The target is a phage tail assembly protein from Hyphomicrobiales, possibly just one domain of it: MKYTLSSPVEFNGIEYKELTFREATTGDLMASDAVKGENSKMFAILASISDVPLPAFKKIKVSDLNKIMKATASLMGEPEESTEAGA

The starting design was a 92-residue minibinder: SKKEKEERIERKLKKLLEIYEEVVKENPGASPDEIADKIQEEFYKYLYLEKYGKEISAEEVYDAVFDLLEPEEEDLFYKALFALMPILEANQ

Folding the sequences together gives this model.
Amino acid sequence: MKYTLSSPVEFNGIEYKELTFREATTGDLMASDAVKGENSKMFAILASISDVPLPAFKKIKVSDLNKIMKATASLMGEPEESTEAGA
Amino acid sequence: SKKEKEERIERKLKKLLEIYEEVVKENPGASPDEIADKIQEEFYKYLYLEKYGKEISAEEVYDAVFDLLEPEEEDLFYKALFALMPILEANQ
């Protein structure tokens, strides 16, 4: 899946404008184990599958990020958090 | 402590909602994307001012964003912001 940022981001002299997202592997998902929080883990995975450094990825404006998250949901395989709430 | 962390988080979420209301009120013709980006920018400026005691420009604050929130706070901030997006789109 490809996505073109409305506002390109830069990190260490490299500009990121068109991002290409592949399907996440087990290795990509394990990269998120060092990160706490559902959204923070998701950003780590998205950075990994697009080969964008996480600091650059966090500069992405929320309007682009929201569209990226909607477009990539199937690529990440949503984690099952059926912690039975009932009580 | 856990109680102090919860109080900091509540304060930041309350401020986020205040910024949301102000940005929506001050930008009546703006698109949902423009409003959301402005909310993010203003919230990051608030966080920077709270942490460092000085103002920062919109351009510069994005270079500092990596250090503005603790991991748990970051998760809750994005959760709240993404919950606001459908509301903004519905009011368009």

The site on the target was mostly helical. It had a hydrophobic patch of F43, V62, L65 and M69, a polar stretch from G37 to S40, and lysines at 58, 59, 61 and 67. Binder helix 2 lay by target K61 to S63, helix 3 by target P55 to K59, and helix 4 spanned the polar stretch and the patch.

All structures and binding outcomes here are predictions from modelling, not measurements. Each step started from the baseline, meaning the best design up to that point, and was compared with it.

Step 1, D37->T/E74->H/D75->N, was predicted to bind far worse than the baseline. Binder D37 had hydrogen-bonded to target S63 and the V62/S63 backbone, E74 had paired with target K58, and D75 had hydrogen-bonded to target N39 and the E38/N39 backbone. The variant could not be placed reliably, so its contacts are unknown. Losing three carboxylates beside a lysine-rich surface is a plausible cause, though the blame cannot be divided.

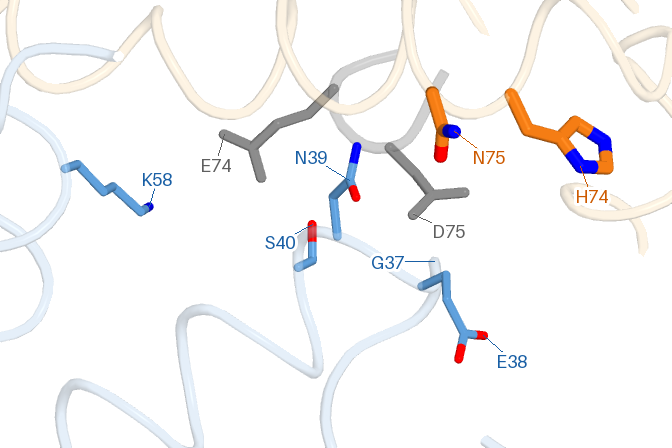
D75->N and E74->H near target G37 to S40 and K58, with old side chains gray, new ones orange and target residues blue. Throughout, dashed lines are the polar contacts of just the one model drawn; the text follows the consensus of the predictions, so the two can differ.

In step 2, D37->L/Q40->W/Y78->F, predicted affinity fell far below the baseline. Binder Q40 had hydrogen-bonded to the backbone of target V62, and Y78 had rested against target N39, F43 and L65. Again there was no trustworthy model of the complex. Leucine cannot make the side-chain hydrogen bonds of D37, and tryptophan is much bulkier than glutamine, so either could have hurt.

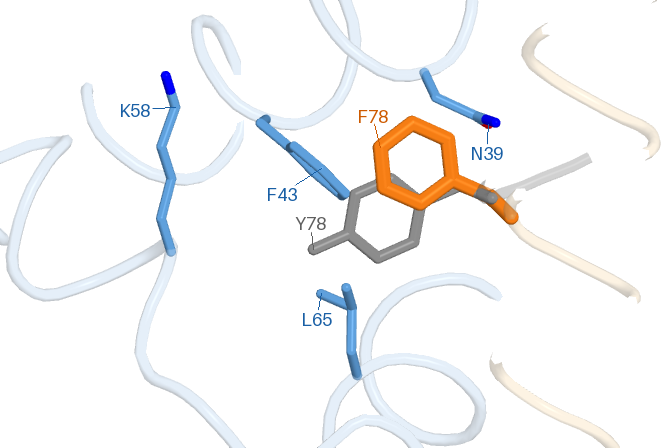
Y78->F with target N39, F43, K58 and L65.

Step 3, M85->R, sent predicted binding downward. The binder's methionine had leaned on target N66, and the arginine version gave no dependable complex. A positive charge may be unwelcome so close to target K70.

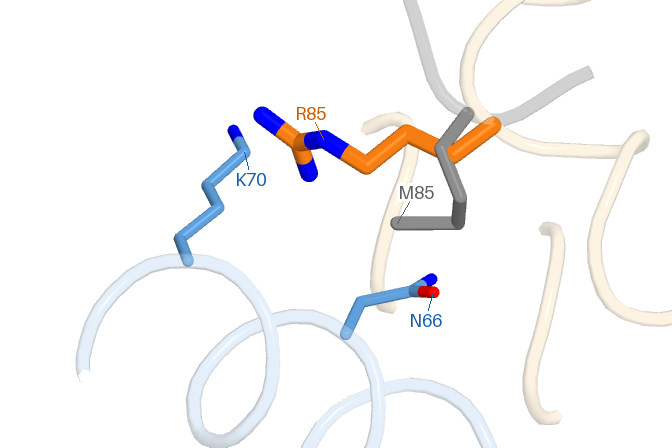
M85->R with target N66 and K70.

Step 4, D33->N/E74->Q/K79->A, came out worse than the baseline in the prediction. Binder D33 and E74 had formed salt bridges with target K67 and K58, while K79 only grazed target E38 and N39. The new binding mode was uncertain. Amides keep roughly the shape of these acids without the charge, which hints that charge mattered, but the alanine came along too.

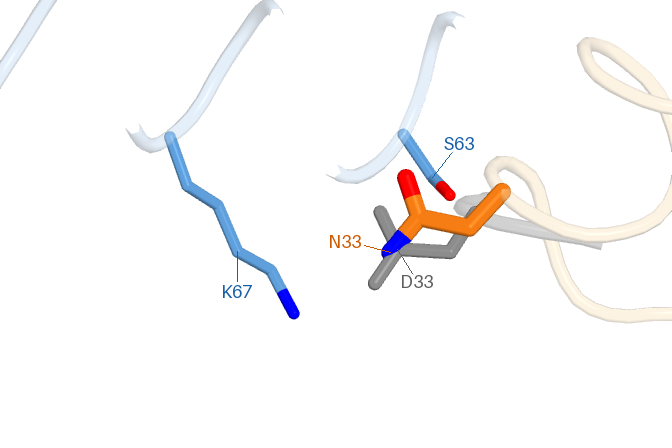
D33->N with target S63 and K67.

With step 5, D33->A/D75->Y/Y78->Q, expected affinity was greatly diminished. This removed the binder's acid facing target K67, put a large ring where D75 had bonded to target N39, and took away the ring lying against target F43 and L65. No convincing complex emerged, and any of the three could have been responsible.

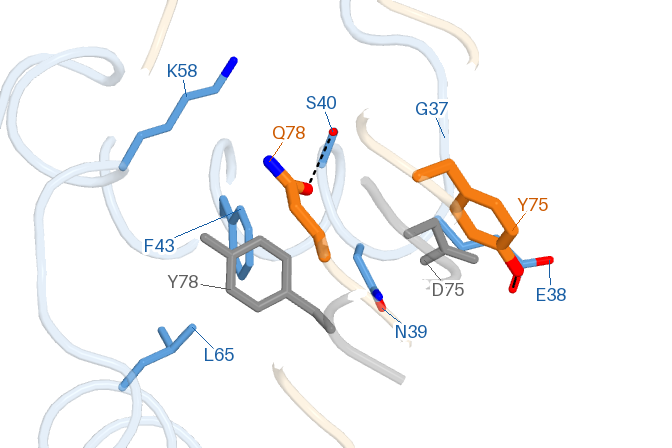
D75->Y and Y78->Q with target G37 to S40, F43, K58 and L65.

For step 6, Q40->D/D63->Y/P71->D, the predicted direction was down. Binder Q40 had reached the backbone of target V62, D63 had paired with target K59, and P71 had only brushed target K36 and S40. Without a reliable structure, I can only note that aspartate is shorter than glutamine and lacks its hydrogen-bond donor, and that tyrosine cannot form a salt bridge.

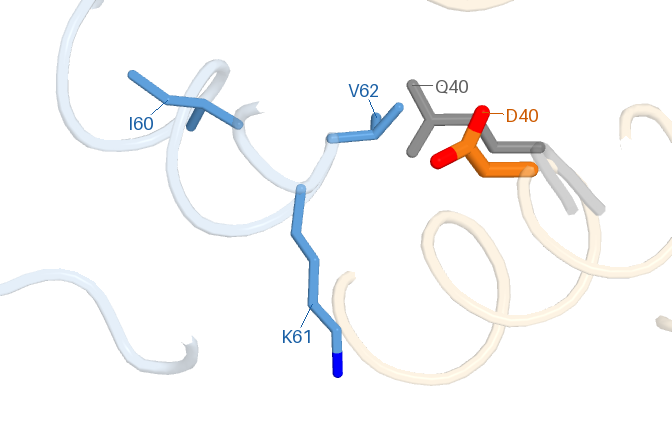
Q40->D with target I60, K61 and V62.

Step 7, E41->D, was predicted to bind better and became the baseline. The binder's glutamate had made no consistent contact, whereas the aspartate formed a salt bridge with target K61. Binder Q40 and Y62 also settled against that lysine. The charge was unchanged, so the shorter, less flexible side chain probably held it in a more useful place.

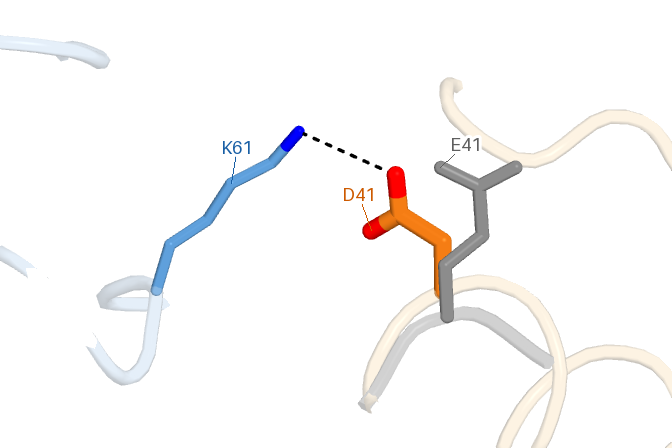
E41->D with target K61.

Step 8, F66->W, roughly retained the baseline's predicted affinity and was not carried forward. The binder's phenylalanine had lain against target P55 and K58, and tryptophan kept those contacts while reaching target L54. There was evidently room for a larger ring, but the added surface brought no clear benefit.

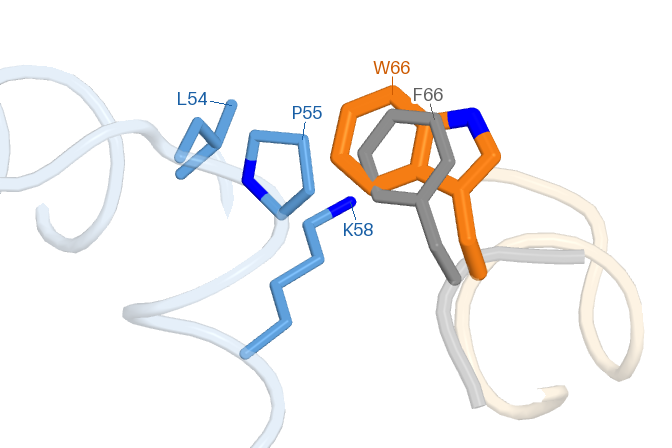
F66->W with target L54, P55 and K58.

Step 9, V65->L/F82->Y/M85->Q, lowered predicted binding. Binder F82 had touched target N39, F43, V62, L65, N66 and M69, but tyrosine kept only L65 and M69. Binder L65 met target K59 just as valine had, and Q85 added a hydrogen bond to target N66. Elsewhere, binder F66, E74 and Y78 lost contacts with target K58, S40 and N39, respectively. I suspect the added hydroxyl fitted poorly in the hydrophobic patch, although it was not tested alone.

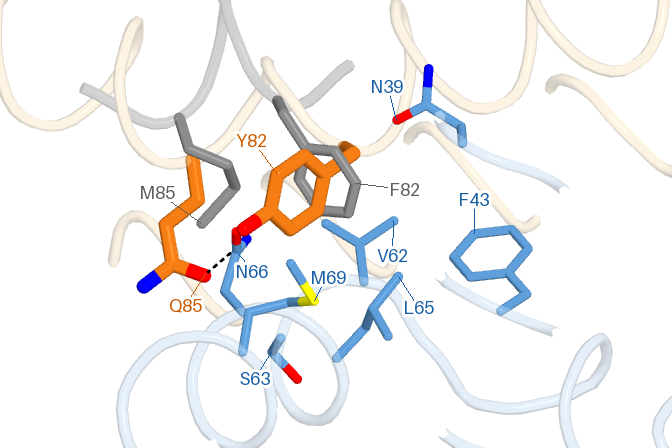
F82->Y and M85->Q with target N39, F43, V62, L65, N66 and M69.

Step 10, P71->I, was about equivalent in the prediction, so proline stayed. The binder's isoleucine sat against target K36, which proline had hardly reached, and the backbone of binder D75 gained a hydrogen bond to target N39. This position at the rim seemed to matter little.

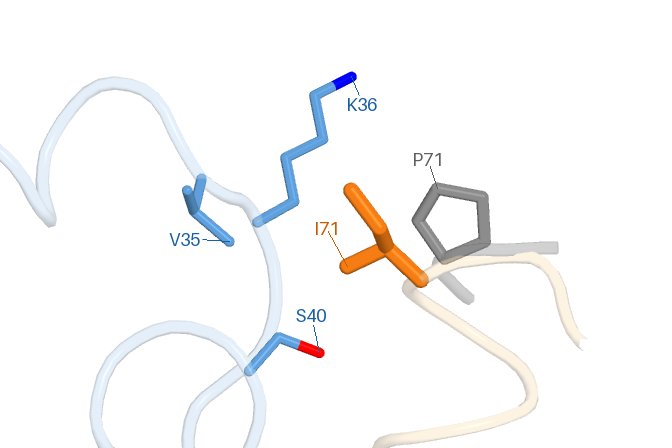
P71->I with target V35, K36 and S40.

In step 11, F66->Q/L81->M/M85->L, predicted affinity improved, and all three replacements entered the baseline. Binder M81 still met target V62, and L85 still met target N66. Q66 only skimmed target P55, giving up the ring's contact with target K58. Binder D37 also lost its bond to the target V62 backbone, and Q40 its contact with target K61. These contacts do not explain the gain. A better fit at 81 or 85 is possible, but no single replacement can be credited.

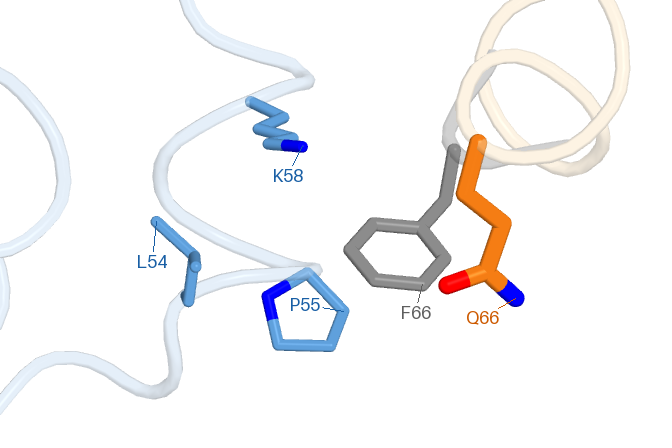
F66->Q with target L54, P55 and K58.

Step 12, Y62->H, moved predicted binding downward. The binder's tyrosine had rested on target K59 and K61, and histidine scarcely reached either. A lysine has a long hydrocarbon stem that can lie along an aromatic face, and the smaller, more polar ring probably offered too little of that surface.

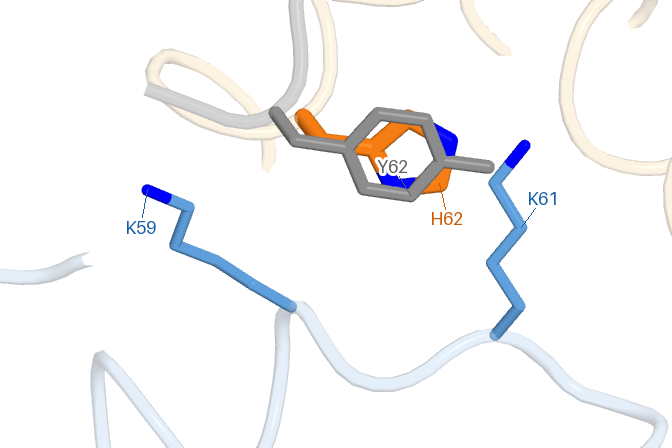
Y62->H with target K59 and K61.

Step 13, V65->M/Y78->F/M81->F, was modelled as binding worse than the baseline. Binder M65 made fuller contact with target K58 and K59 than valine had, F81 stayed on target V62, and the D75 backbone picked up a bond to target N39. However, binder F78 kept only target F43, losing N39 and L65, and E74 lost its hydrogen bond to target S40. The tyrosine hydroxyl may help seat helix 4, or the larger residues at 65 and 81 may have shifted it.

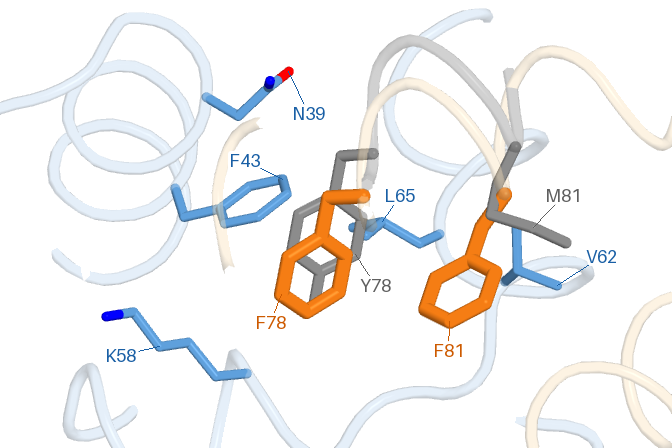
Y78->F and M81->F with target N39, F43, K58, V62 and L65.

With step 14, D33->W/D75->S/Y78->I, predicted affinity dropped sharply. The same binder positions changed as in step 5, with different side chains, and again the complex could not be modelled with confidence. Tryptophan has no charge to offer target K67, serine is a short substitute for the aspartate at target N39, and isoleucine has no ring to lay against target F43. Their separate effects remain unknown.

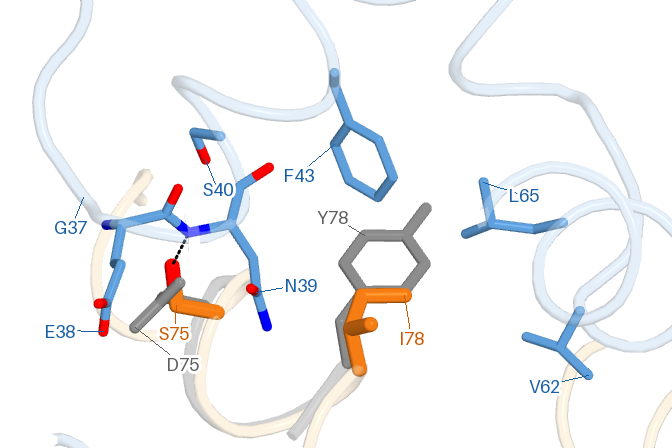
D75->S and Y78->I with target G37 to S40, F43, V62 and L65.

Step 15, Q40->V, took predicted binding down. The binder's valine still touched target V62 but could not hydrogen-bond to its backbone. Binder Y78 and F82 also lost contact with target L65 and N66, respectively. Binder D37 gained contacts with target V62 and S63, and E89 paired with target K70, apparently without making up the difference. This suggests that position 40 needs a polar group with glutamine's reach.

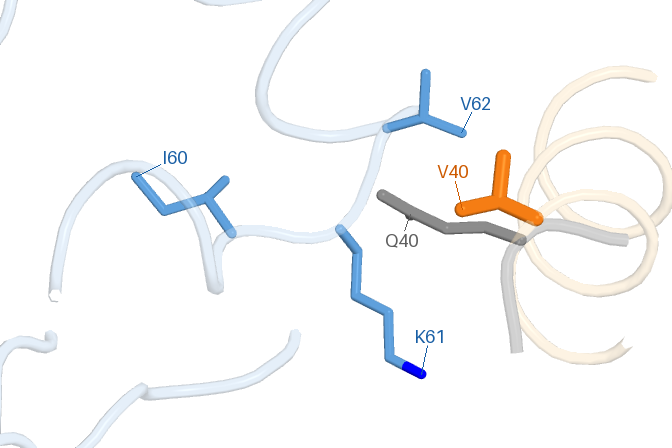
Q40->V with target I60, K61 and V62.

Step 16, V65->T/E74->F/D75->N, was far worse than the baseline by prediction. Binder F74 lay against target F43 and K58, but the salt bridge to K58 and the hydrogen bond to target S40 were gone. Binder N75 shifted to target S40, abandoning the aspartate's bonds to E38 and N39. Binder Y78 lost target N39 as well, and T65 made no lasting contact where valine had made little. The likeliest reading is that new hydrophobic contact could not replace the polar network.

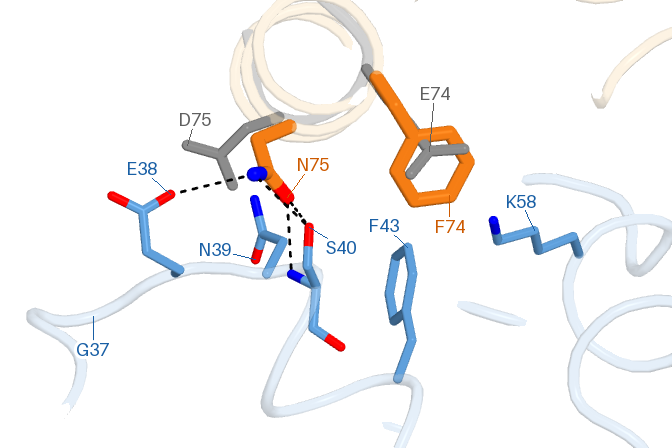
D75->N and E74->F with target G37 to S40, F43 and K58.

In step 17, D41->E, predicted affinity diminished relative to the baseline. Restoring the binder's original glutamate broke the salt bridge with target K61, and a new one between binder E89 and target K70 did not compensate. This mirrored step 7 in a different background, supporting the idea that side-chain length matters here.

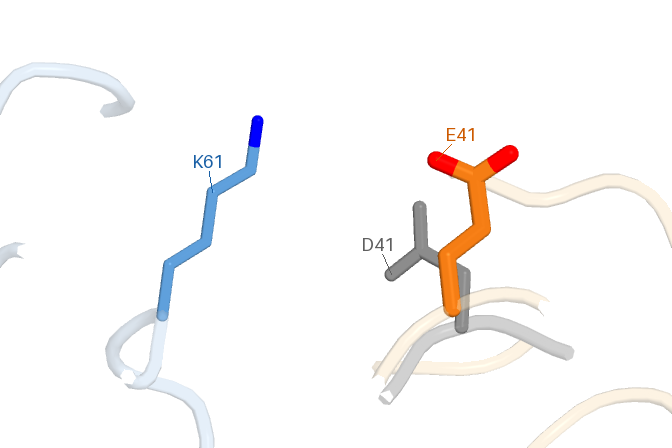
D41->E with target K61.

Step 18, K79->S, moved predicted binding upward and was kept. The binder's lysine had made only glancing contact with target E38 and N39, while serine hydrogen-bonded to N39. The backbone of binder D75 also bonded to N39, though that had happened in steps 10 and 13 without a gain. The serine's own bond, or one less positive charge facing a lysine-rich site, is the more likely explanation.

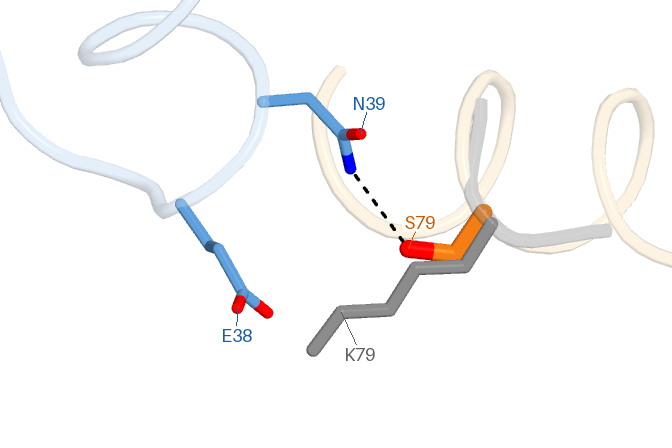
K79->S with target E38 and N39.

The best design overall carried E41->D/F66->Q/K79->S/L81->M/M85->L. It had a confidently modelled interface and was predicted to bind far better than the starting design: SKKEKEERIERKLKKLLEIYEEVVKENPGASPDEIADKIQDEFYKYLYLEKYGKEISAEEVYDAVQDLLEPEEEDLFYSAMFALLPILEANQ

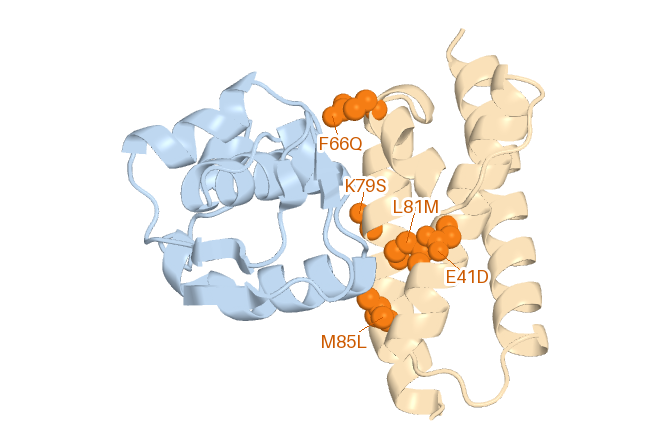
The whole final complex, with the target pale blue, the binder pale orange and side chains that differ from the start shown as orange spheres.

For this target, the predictions favor a hydrophobic center surrounded by well-placed acids and hydrogen-bonding groups. At the center, binder Y78 and F82 covered the patch around target F43, with M81 on target V62 and L85 on target N66. Every variant that changed 78 or 82 fared worse, even with a hydroxyl removed or added, although other replacements always came along.

Around that center, the best evidence comes from single replacements. They favor aspartate over glutamate at binder 41 and tyrosine over histidine at 62, both beside target K61. They also favor glutamine over valine at 40, for the target V62 backbone, and serine over lysine at 79, for target N39. Grouped replacements support keeping binder D33 for target K67, D37 for target S63, D63 for target K59, E74 for target K58 and S40, and D75 for target E38 and N39.

The predictions argue against stripping those acids or putting arginine at binder 85. Larger hydrophobic side chains at binder 66 and 71 were tolerated, but their extra contacts brought no clear gain in predicted binding.